The target is a CheW-like domain-containing protein from Pseudoalteromonas: MNESQTDIEHLQQKGELRYLFVKVGHDHFGIPIDSVKEVIELVETTMVPMCTDVIRGVINVRGSVIPVLDLQSRLGLKSTTPYDKYSCIVLYDFYDQSLEESMTLGMLVNSVVSIEFIDLNNLESSPSFGSNIPRHFEWKMAKINNKLTTLLDITKVLNVNEINSSLKHEQEQFFIDYCQR

The starting design is a 64-residue minibinder: MFFERLRKLSDPEQEYALELYEVFEENGPVTEEDIKSIFQIARILVGGVSEEDVREMFREALSQ

Computed backbone of the complex, before any changes:
């Protein structure tokens, strides 16, 4: 086994992984639960300059001002579902190497589904066909209730440099449209 | 310290952070938690734009 197997062993020393399953659009995805700080109900975001459909704005959680990432937009889903009263913001902690600091991001999801314990031996590779999201966001597949469900590569999904690059293209388009209107 | 930490940001990110700092400062003393928030927001939102683009976006946003 190589570098990828070392990461798995570090995360799951008990032989299983804990994942939070969420509904994003019409699909379900797994997010590693260990770095989930909390899940809160959807609250109205406050816009700041340069917000886009990927970063909708900010929220204030007990004095912390946290940016909110729209997971439907980040994953590039073509068929989206409106957010409603069952929608949630998943507060997720990660480390930014450039700032050398921990960061918190809110991930807006259509709903929280379940918490599942995933046996490392039951992980399957992503299929080579029919992916609804960019392949580099897919880590593995897990069988949940006889259905293969995608486990997100959360480090790629929340990679600030990639979010920046994606926002660069969207910001340029948004800025042009804003000026014409 | 806020200014020492700015140099970890790109030039457009620094401009964004400075502008946002002023917005926070209008609401009271800027805390360490606020500074962390400011850097997170700047780091995540600003990409591929110039300092002038940042200034223009803040001017438009604050004028409403």
């Amino acid at each position: 086994m190589n570098e990828s197997q070392t990461d798995i062993e570090h995360l799951q020393q008990k032989g299983e992984l804990r994942y939070l399953f969420v509904k994003v659009g019409h699909d379900h995805f797994g997010i590693p639960i260990d770095s989930v700080k909390e899940v809160i109900e959807l609250v109205e975001t406050t816009m700041v300059p340069m917000c886009t459909d990927v970063i909708r704005g900010v929220i204030n959680v007990r004095g912390s001002v946290i940016p909110v990432l729209d997971l439907q937009s980040r994953l590039g889903l073509k068929s989206t579902t409106p957010y409603d009263k069952y929608s949630c913001i998943v507060l997720y902690d990660f480390y930014d190497q450039s700032l050398e600091e921990s960061m918190t991001l809110g991930m807006l999801v259509n709903s929280v589904v379940s918490i599942e314990f995933i046996d490392l031996n039951n992980l399957e590779s992503s299929p080579s066909f029919g992916s609804n999201i960019p392949r580099h966001f897919e880590w593995k597949m897990a069988k949940i209730n006889n259905k293969l469900t995608t486990l997100l590569d959360i480090t790629k999904v929340l990679n600030v440099n990639e979010i920046n690059s994606s926002l660069k293209h969207e910001q340029e388009q948004f800025f042009i449209d804003y000026c014409q209107r | 310290m806020f200014f020492e930490r700015l140099r970890k940001l790109s030039d457009p990110e620094q401009e964004y952070a400075l502008e946002l700092y002023e917005v926070f400062e209008e609401n009271g003393p800027v805390t360490e938690e606020d500074i962390k928030s400011i850097f997170q927001i700047a780091r995540i939102l600003v990409g591929g734009v110039s300092e002038e683009d940042v200034r223009e976006m803040f001017r438009e946003a604050l004028s409403q």

The binder's third helix lies across a largely hydrophobic site that includes target Ile55, Val65, Pro67, Met103, Leu105 and Val160. Its first helix meets target Leu99, Glu100 and Glu101, while its second and fourth reach target Pro49 and Met50.

All structures and binding effects here are computed, and none is measured. Each mutant is built on and compared with the reference, the best design up to that point.

## Mutant 1: positions 37 and 43

Tyrosine in place of Ser37 and leucine in place of Arg43 come out far behind in the prediction. No reliable pose emerges. In the reference, binder Arg43 forms a salt bridge with target Asp96 and hydrogen bonds to Ser98 and Asn161, which a leucine side chain cannot supply. Tyrosine may also be too large where binder Ser37 sits against target Val65. Either substitution could be responsible.

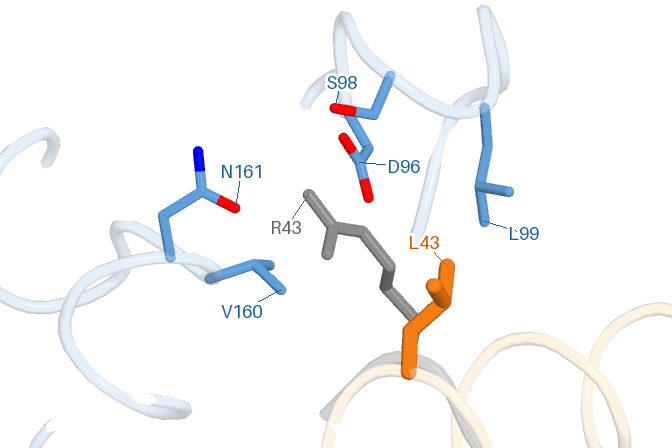
Leucine in place of Arg43, overlaid on the reference pose near Asp96, Ser98 and Asn161, with the old side chain gray, the new one orange and target residues blue. Only one of the repeated predictions is pictured each time, with dashes for its possible hydrogen bonds; the text follows the consensus of the predictions, so the two can differ.

## Mutant 2: positions 9, 41 and 47

With isoleucine in place of Leu9, phenylalanine in place of Ile41 and leucine in place of Gly47, the design ranks worse. Binder position 9 still only grazes target Leu99. In the third helix, Phe41 keeps target Val58 and adds Val65, Ile66 and Pro67, while the loop residue Leu47 settles against target Asn164. However, the binder shifts, and its Tyr16 and Lys8 lose contact with target Pro49 and Leu99, respectively. The added bulk may displace more than it gains.

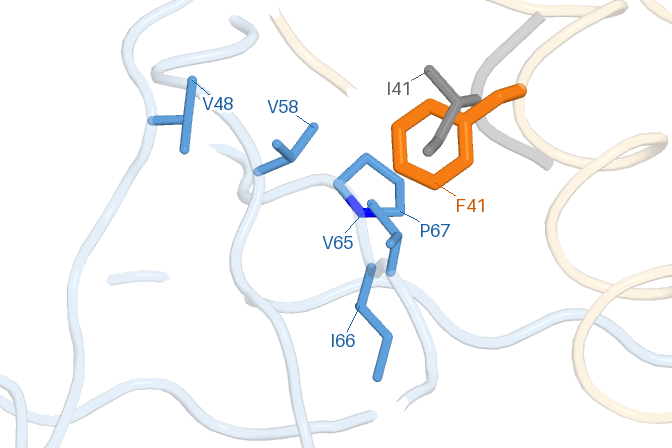
Phenylalanine in place of Ile41, with target Val58, Val65, Ile66 and Pro67.

## Mutant 3: position 40

Leucine in place of Gln40 is predicted to be harmless, ranking about level with the reference, which stays. This third-helix residue gives up a hydrogen bond to the backbone of target Thr104, keeps Met103 and gains Pro67, Phe94 and Leu105. Leucine suits those nonpolar neighbors, but the lost bond and some lost packing elsewhere may cancel the benefit.

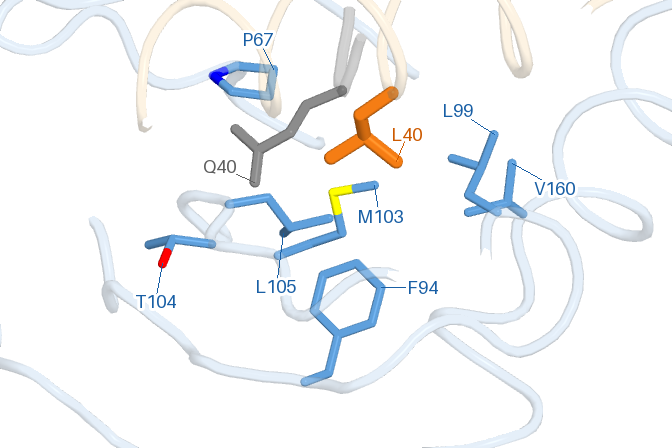
Leucine in place of Gln40, with target Pro67, Phe94, Met103, Thr104 and Leu105.

## Mutant 4: position 4

Arginine in place of Glu4 is computed to be strongly unfavorable. The complex no longer has a dependable pose. Glu4, in the binder's first helix, has no lasting contact with the target, so the contacts do not explain this.

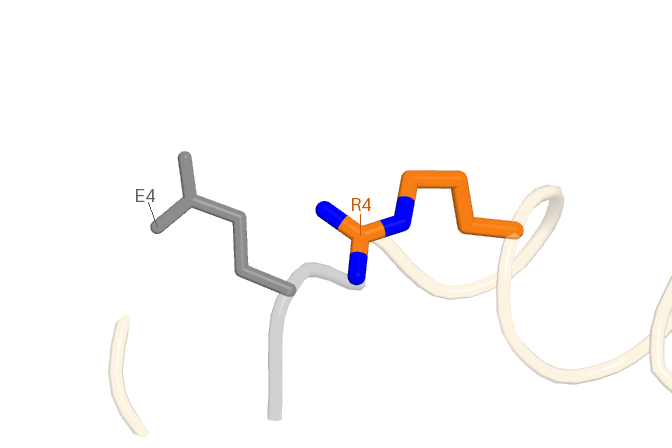
Arginine in place of Glu4, overlaid on the reference pose, with no target residue near enough to show.

## Mutant 5: position 37

Alanine in place of Ser37 comes out ahead in the prediction and becomes the reference. Serine packs against target Val65 and hydrogen bonds to its backbone, whereas alanine only brushes it. The pose moves: binder Tyr16 leaves target Pro49 and Met50, while binder Leu9 and Gln40 gain target Leu99 and Pro67, respectively. A small, helix-favoring residue may let the third helix seat better, which would also fit the poor showing of the tyrosine-bearing mutant.

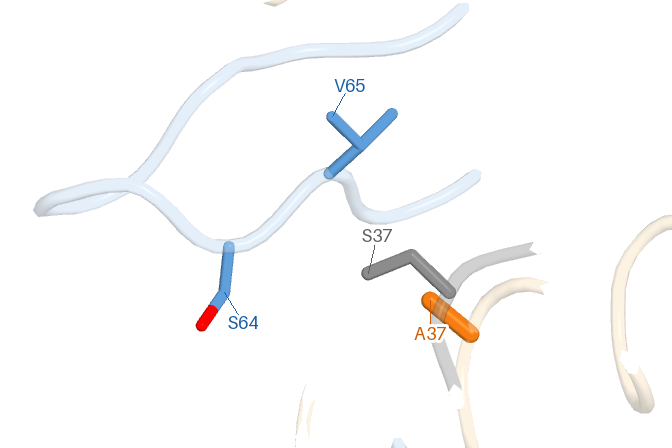
Alanine in place of Ser37, beside target Ser64 and Val65.

## Mutant 6: positions 34 and 45

Glutamine in place of Asp34 and phenylalanine in place of Leu45 are together predicted to be helpful, and both carry forward. They sit toward opposite ends of the binder's third helix. Asp34 hardly reaches target Gly63, but the longer glutamine packs against it and hydrogen bonds to its backbone. Leu45 rests on target Met50, and the broader Phe45 ring covers Ile55 and Leu167 as well. Both gains make chemical sense, though their shares cannot be separated.

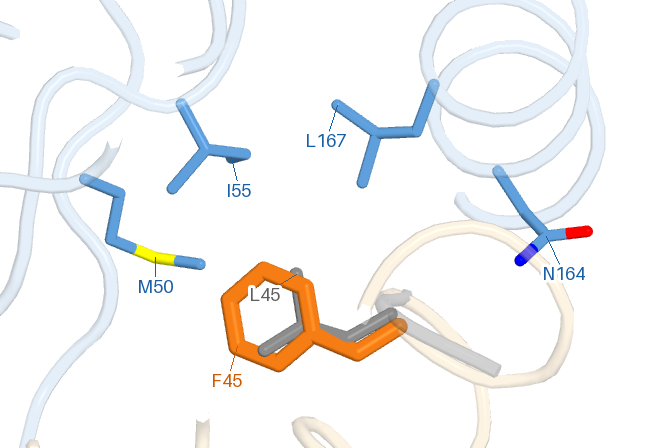
Phenylalanine in place of Leu45, with target Met50, Ile55 and Leu167.

## Mutant 7: positions 8 and 44

The mutant with histidine in place of Lys8 and threonine in place of Ile44 ranks far worse. Its placement on the target is uncertain. In the reference, binder Lys8 pairs with target Glu100 and both packs against and hydrogen bonds to Leu99. The shorter, mostly neutral histidine is a poor stand-in. Threonine would put a hydroxyl where binder Ile44 meets the nonpolar target Ile55 and Pro67. Either change could account for the drop.

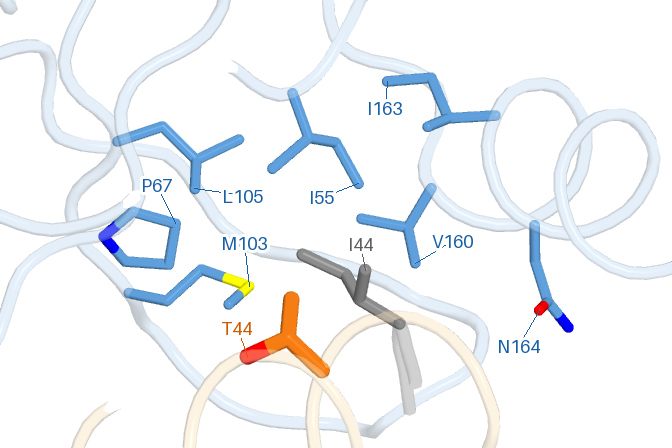
Threonine in place of Ile44, with target Ile55, Pro67, Met103 and Leu105.

## Mutant 8: positions 8, 24 and 58

Tyrosine in place of Lys8, tryptophan in place of Phe24 and tyrosine in place of Phe58 are computed to be very unfavorable as a set. No trustworthy pose results. Tyrosine cannot keep the salt bridge from binder Lys8 to target Glu100. Binder Phe24 and Phe58, on the second and fourth helices, both lean on target Val65, so enlarging them may crowd it.

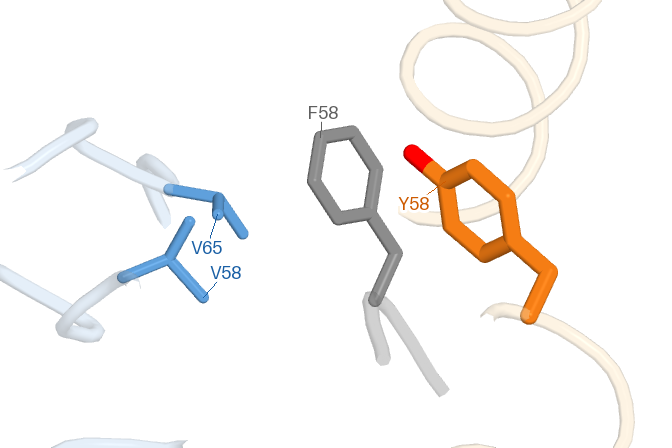
Tyrosine in place of Phe58, overlaid on the reference pose near target Val58 and Val65.

## Mutant 9: position 4

Arginine in place of Glu4, now on the updated reference, comes out behind in the prediction. Neither side chain holds a steady target contact. Farther away, binder Phe45 and Met57 lose target Met50, and Phe45 gains target Val48. Why this distant packing changes is unclear.

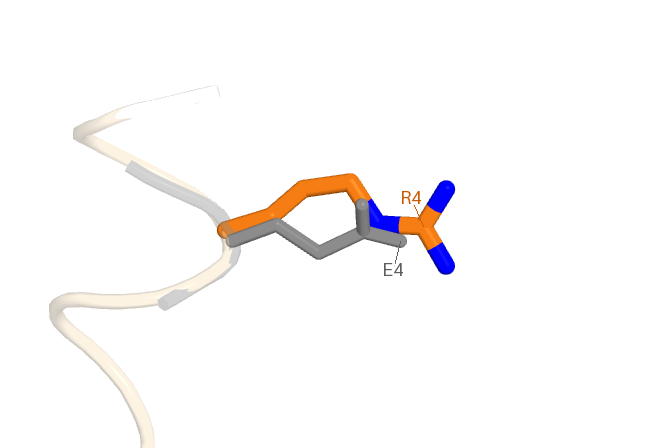
Arginine in place of Glu4, with no target residue within drawing range.

## Mutant 10: positions 4, 5 and 40

With arginine in place of Glu4, leucine in place of Arg5 and leucine in place of Gln40, the design ranks better and becomes the reference. Binder Arg4 takes over the salt bridge to target Glu101 from Arg5, and Leu5 packs against target Leu99 and Glu101. Binder Leu40 trades the Thr104 backbone bond for wider packing, adding target Pro67, Phe94 and Val160 to Met103 and Leu105. Binder Lys36 also pairs with target Glu101.

Alone, in earlier references, Arg4 is predicted to be harmful and Leu40 neutral. Perhaps Arg4 becomes useful only once Arg5 vacates target Glu101, but no mutant isolates Leu5.

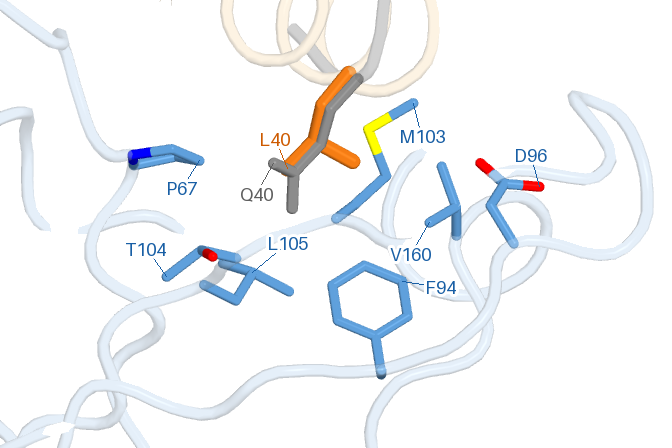
Leucine in place of Gln40, with target Pro67, Phe94, Met103, Leu105 and Val160.

## Mutant 11: position 60

Tryptophan in place of Glu60 leaves the predicted ranking about unchanged and is not kept. This fourth-helix position exchanges packing on target Val48 for packing on Thr46, apparently an even trade despite the much larger side chain.

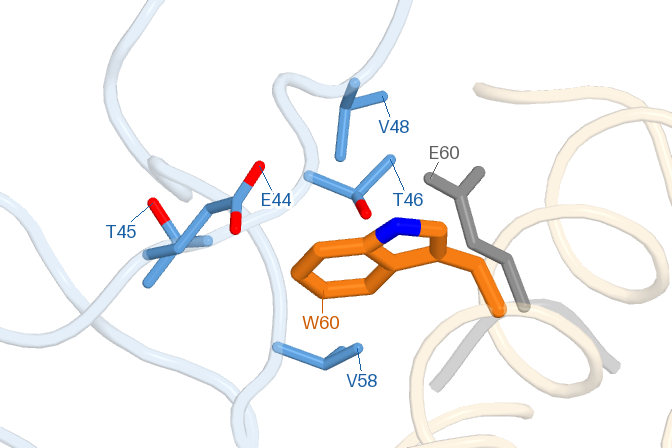
Tryptophan in place of Glu60, near target Thr46 and Val48.

## Mutant 12: position 61

Valine in place of Ala61 is computed to be roughly neutral, so the reference stands. Near the binder's C-terminus, valine retains the backbone hydrogen bond to target Asn60 and the contact with Val65, and adds packing on target Val48, Val58, Ile59 and Asn60. Its lower helix propensity might offset the extra contact.

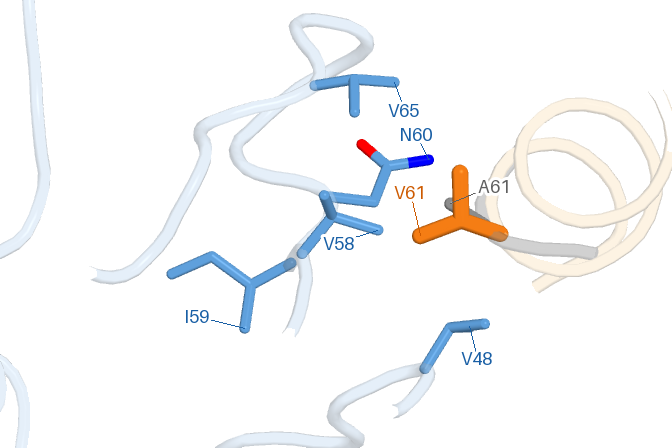
Valine in place of Ala61, with target Val48, Val58, Ile59, Asn60 and Val65.

## Mutant 13: positions 5, 48 and 62

Isoleucine in place of Leu5, tyrosine in place of Gly48 and tryptophan in place of Leu62 are jointly predicted to be harmful. Binder Ile5 keeps the contacts of leucine. Tyr48 lies along the target helix bearing Asn164, Leu167, Lys168 and Gln171, which glycine scarcely meets. However, binder Trp62 loses target Val65 and only skims Asn60 and Gly63, while binder Leu40 and Val49 lose target Val160 and Met50, respectively. These hydrophobic losses may outweigh the new surface.

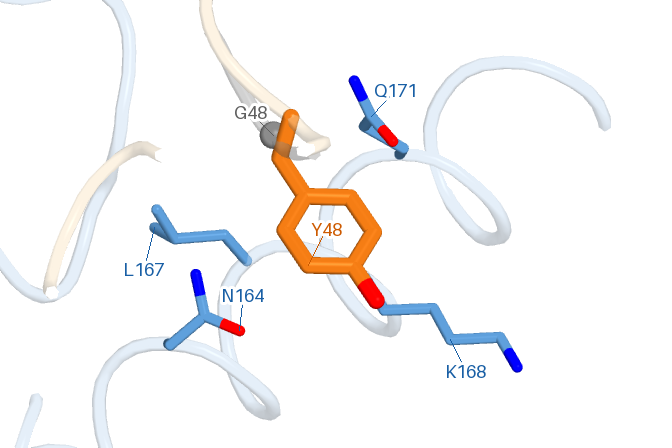
Tyrosine in place of Gly48, with target Asn164, Leu167, Lys168 and Gln171.

## Mutant 14: position 9

Glutamate in place of Leu9 ranks far worse, with no credible pose. In the reference, this binder loop residue rests on target Leu99. Glutamate would bring a negative charge to that nonpolar contact, close to the acidic target Glu100 and Glu101, which plausibly explains the result.

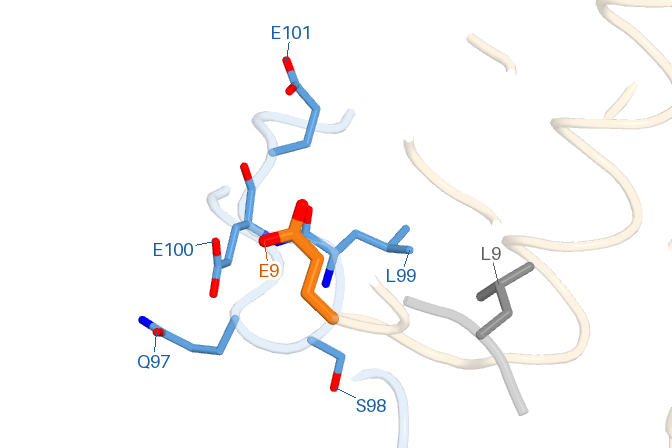
Glutamate in place of Leu9, overlaid on the reference pose near target Leu99, Glu100 and Glu101.

## Mutant 15: position 58

Valine in place of Phe58 is computed to be favorable and is kept. The smaller side chain in the binder's fourth helix still packs against target Val65, while binder Leu9 loses its contact with target Leu99. The contacts offer no clear reason for the gain. Relief of crowding is possible, and would fit the poor ranking of the mutant containing Tyr58.

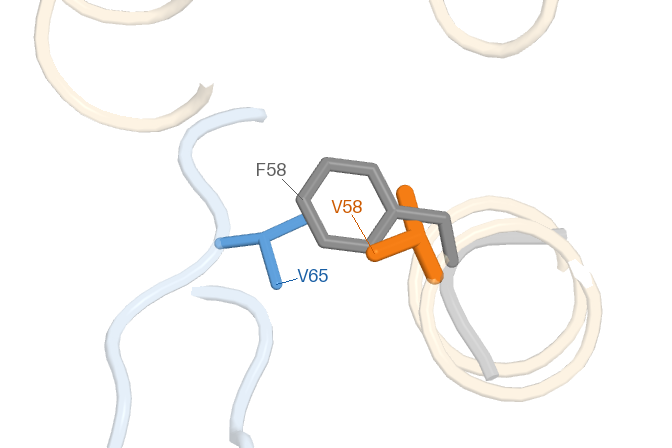
Valine in place of Phe58, beside target Val65.

## The resulting design

Mutant 15 is the best overall, ranking far better than the start with a confidently predicted interface. It carries Arg4, Leu5, Gln34, Ala37, Leu40, Phe45 and Val58.

Final sequence: MFFRLLRKLSDPEQEYALELYEVFEENGPVTEEQIKAIFLIARIFVGGVSEEDVREMVREALSQ

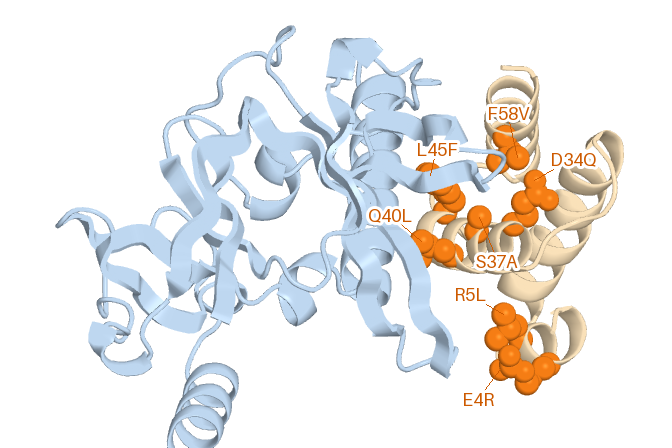
The whole final complex, with the target pale blue, the binder pale orange and the side chains that differ from the start as orange spheres.

## What the predictions favor

The predictions favor a hydrophobic face on the binder's third helix. Leu40, Ile41, Ile44 and Phe45 together cover target Met50, Ile55, Val65, Pro67, Phe94, Met103, Leu105, Val160 and Leu167. Position 37 does well with a small alanine, and position 58 with valine against target Val65.

Polar contacts border this face. Binder Arg43 engages target Asp96, Ser98 and Asn161, and binder Gln34 reaches the backbone of target Gly63. Target Glu100 and Glu101 are met by positive side chains, binder Lys8, Arg4 and Lys36, with binder Leu5 covering target Leu99. Arg4 is favored only in the combination that includes Leu5 and Leu40.

The clearest things to avoid are a negative charge at binder position 9 and arginine at position 4 on its own. Replacing Lys8, Arg43 or Ile44, or enlarging the residues around target Val65, also looks risky, although those warnings come from combined substitutions. Extra bulk at binder positions 60 and 61 brings no predicted gain.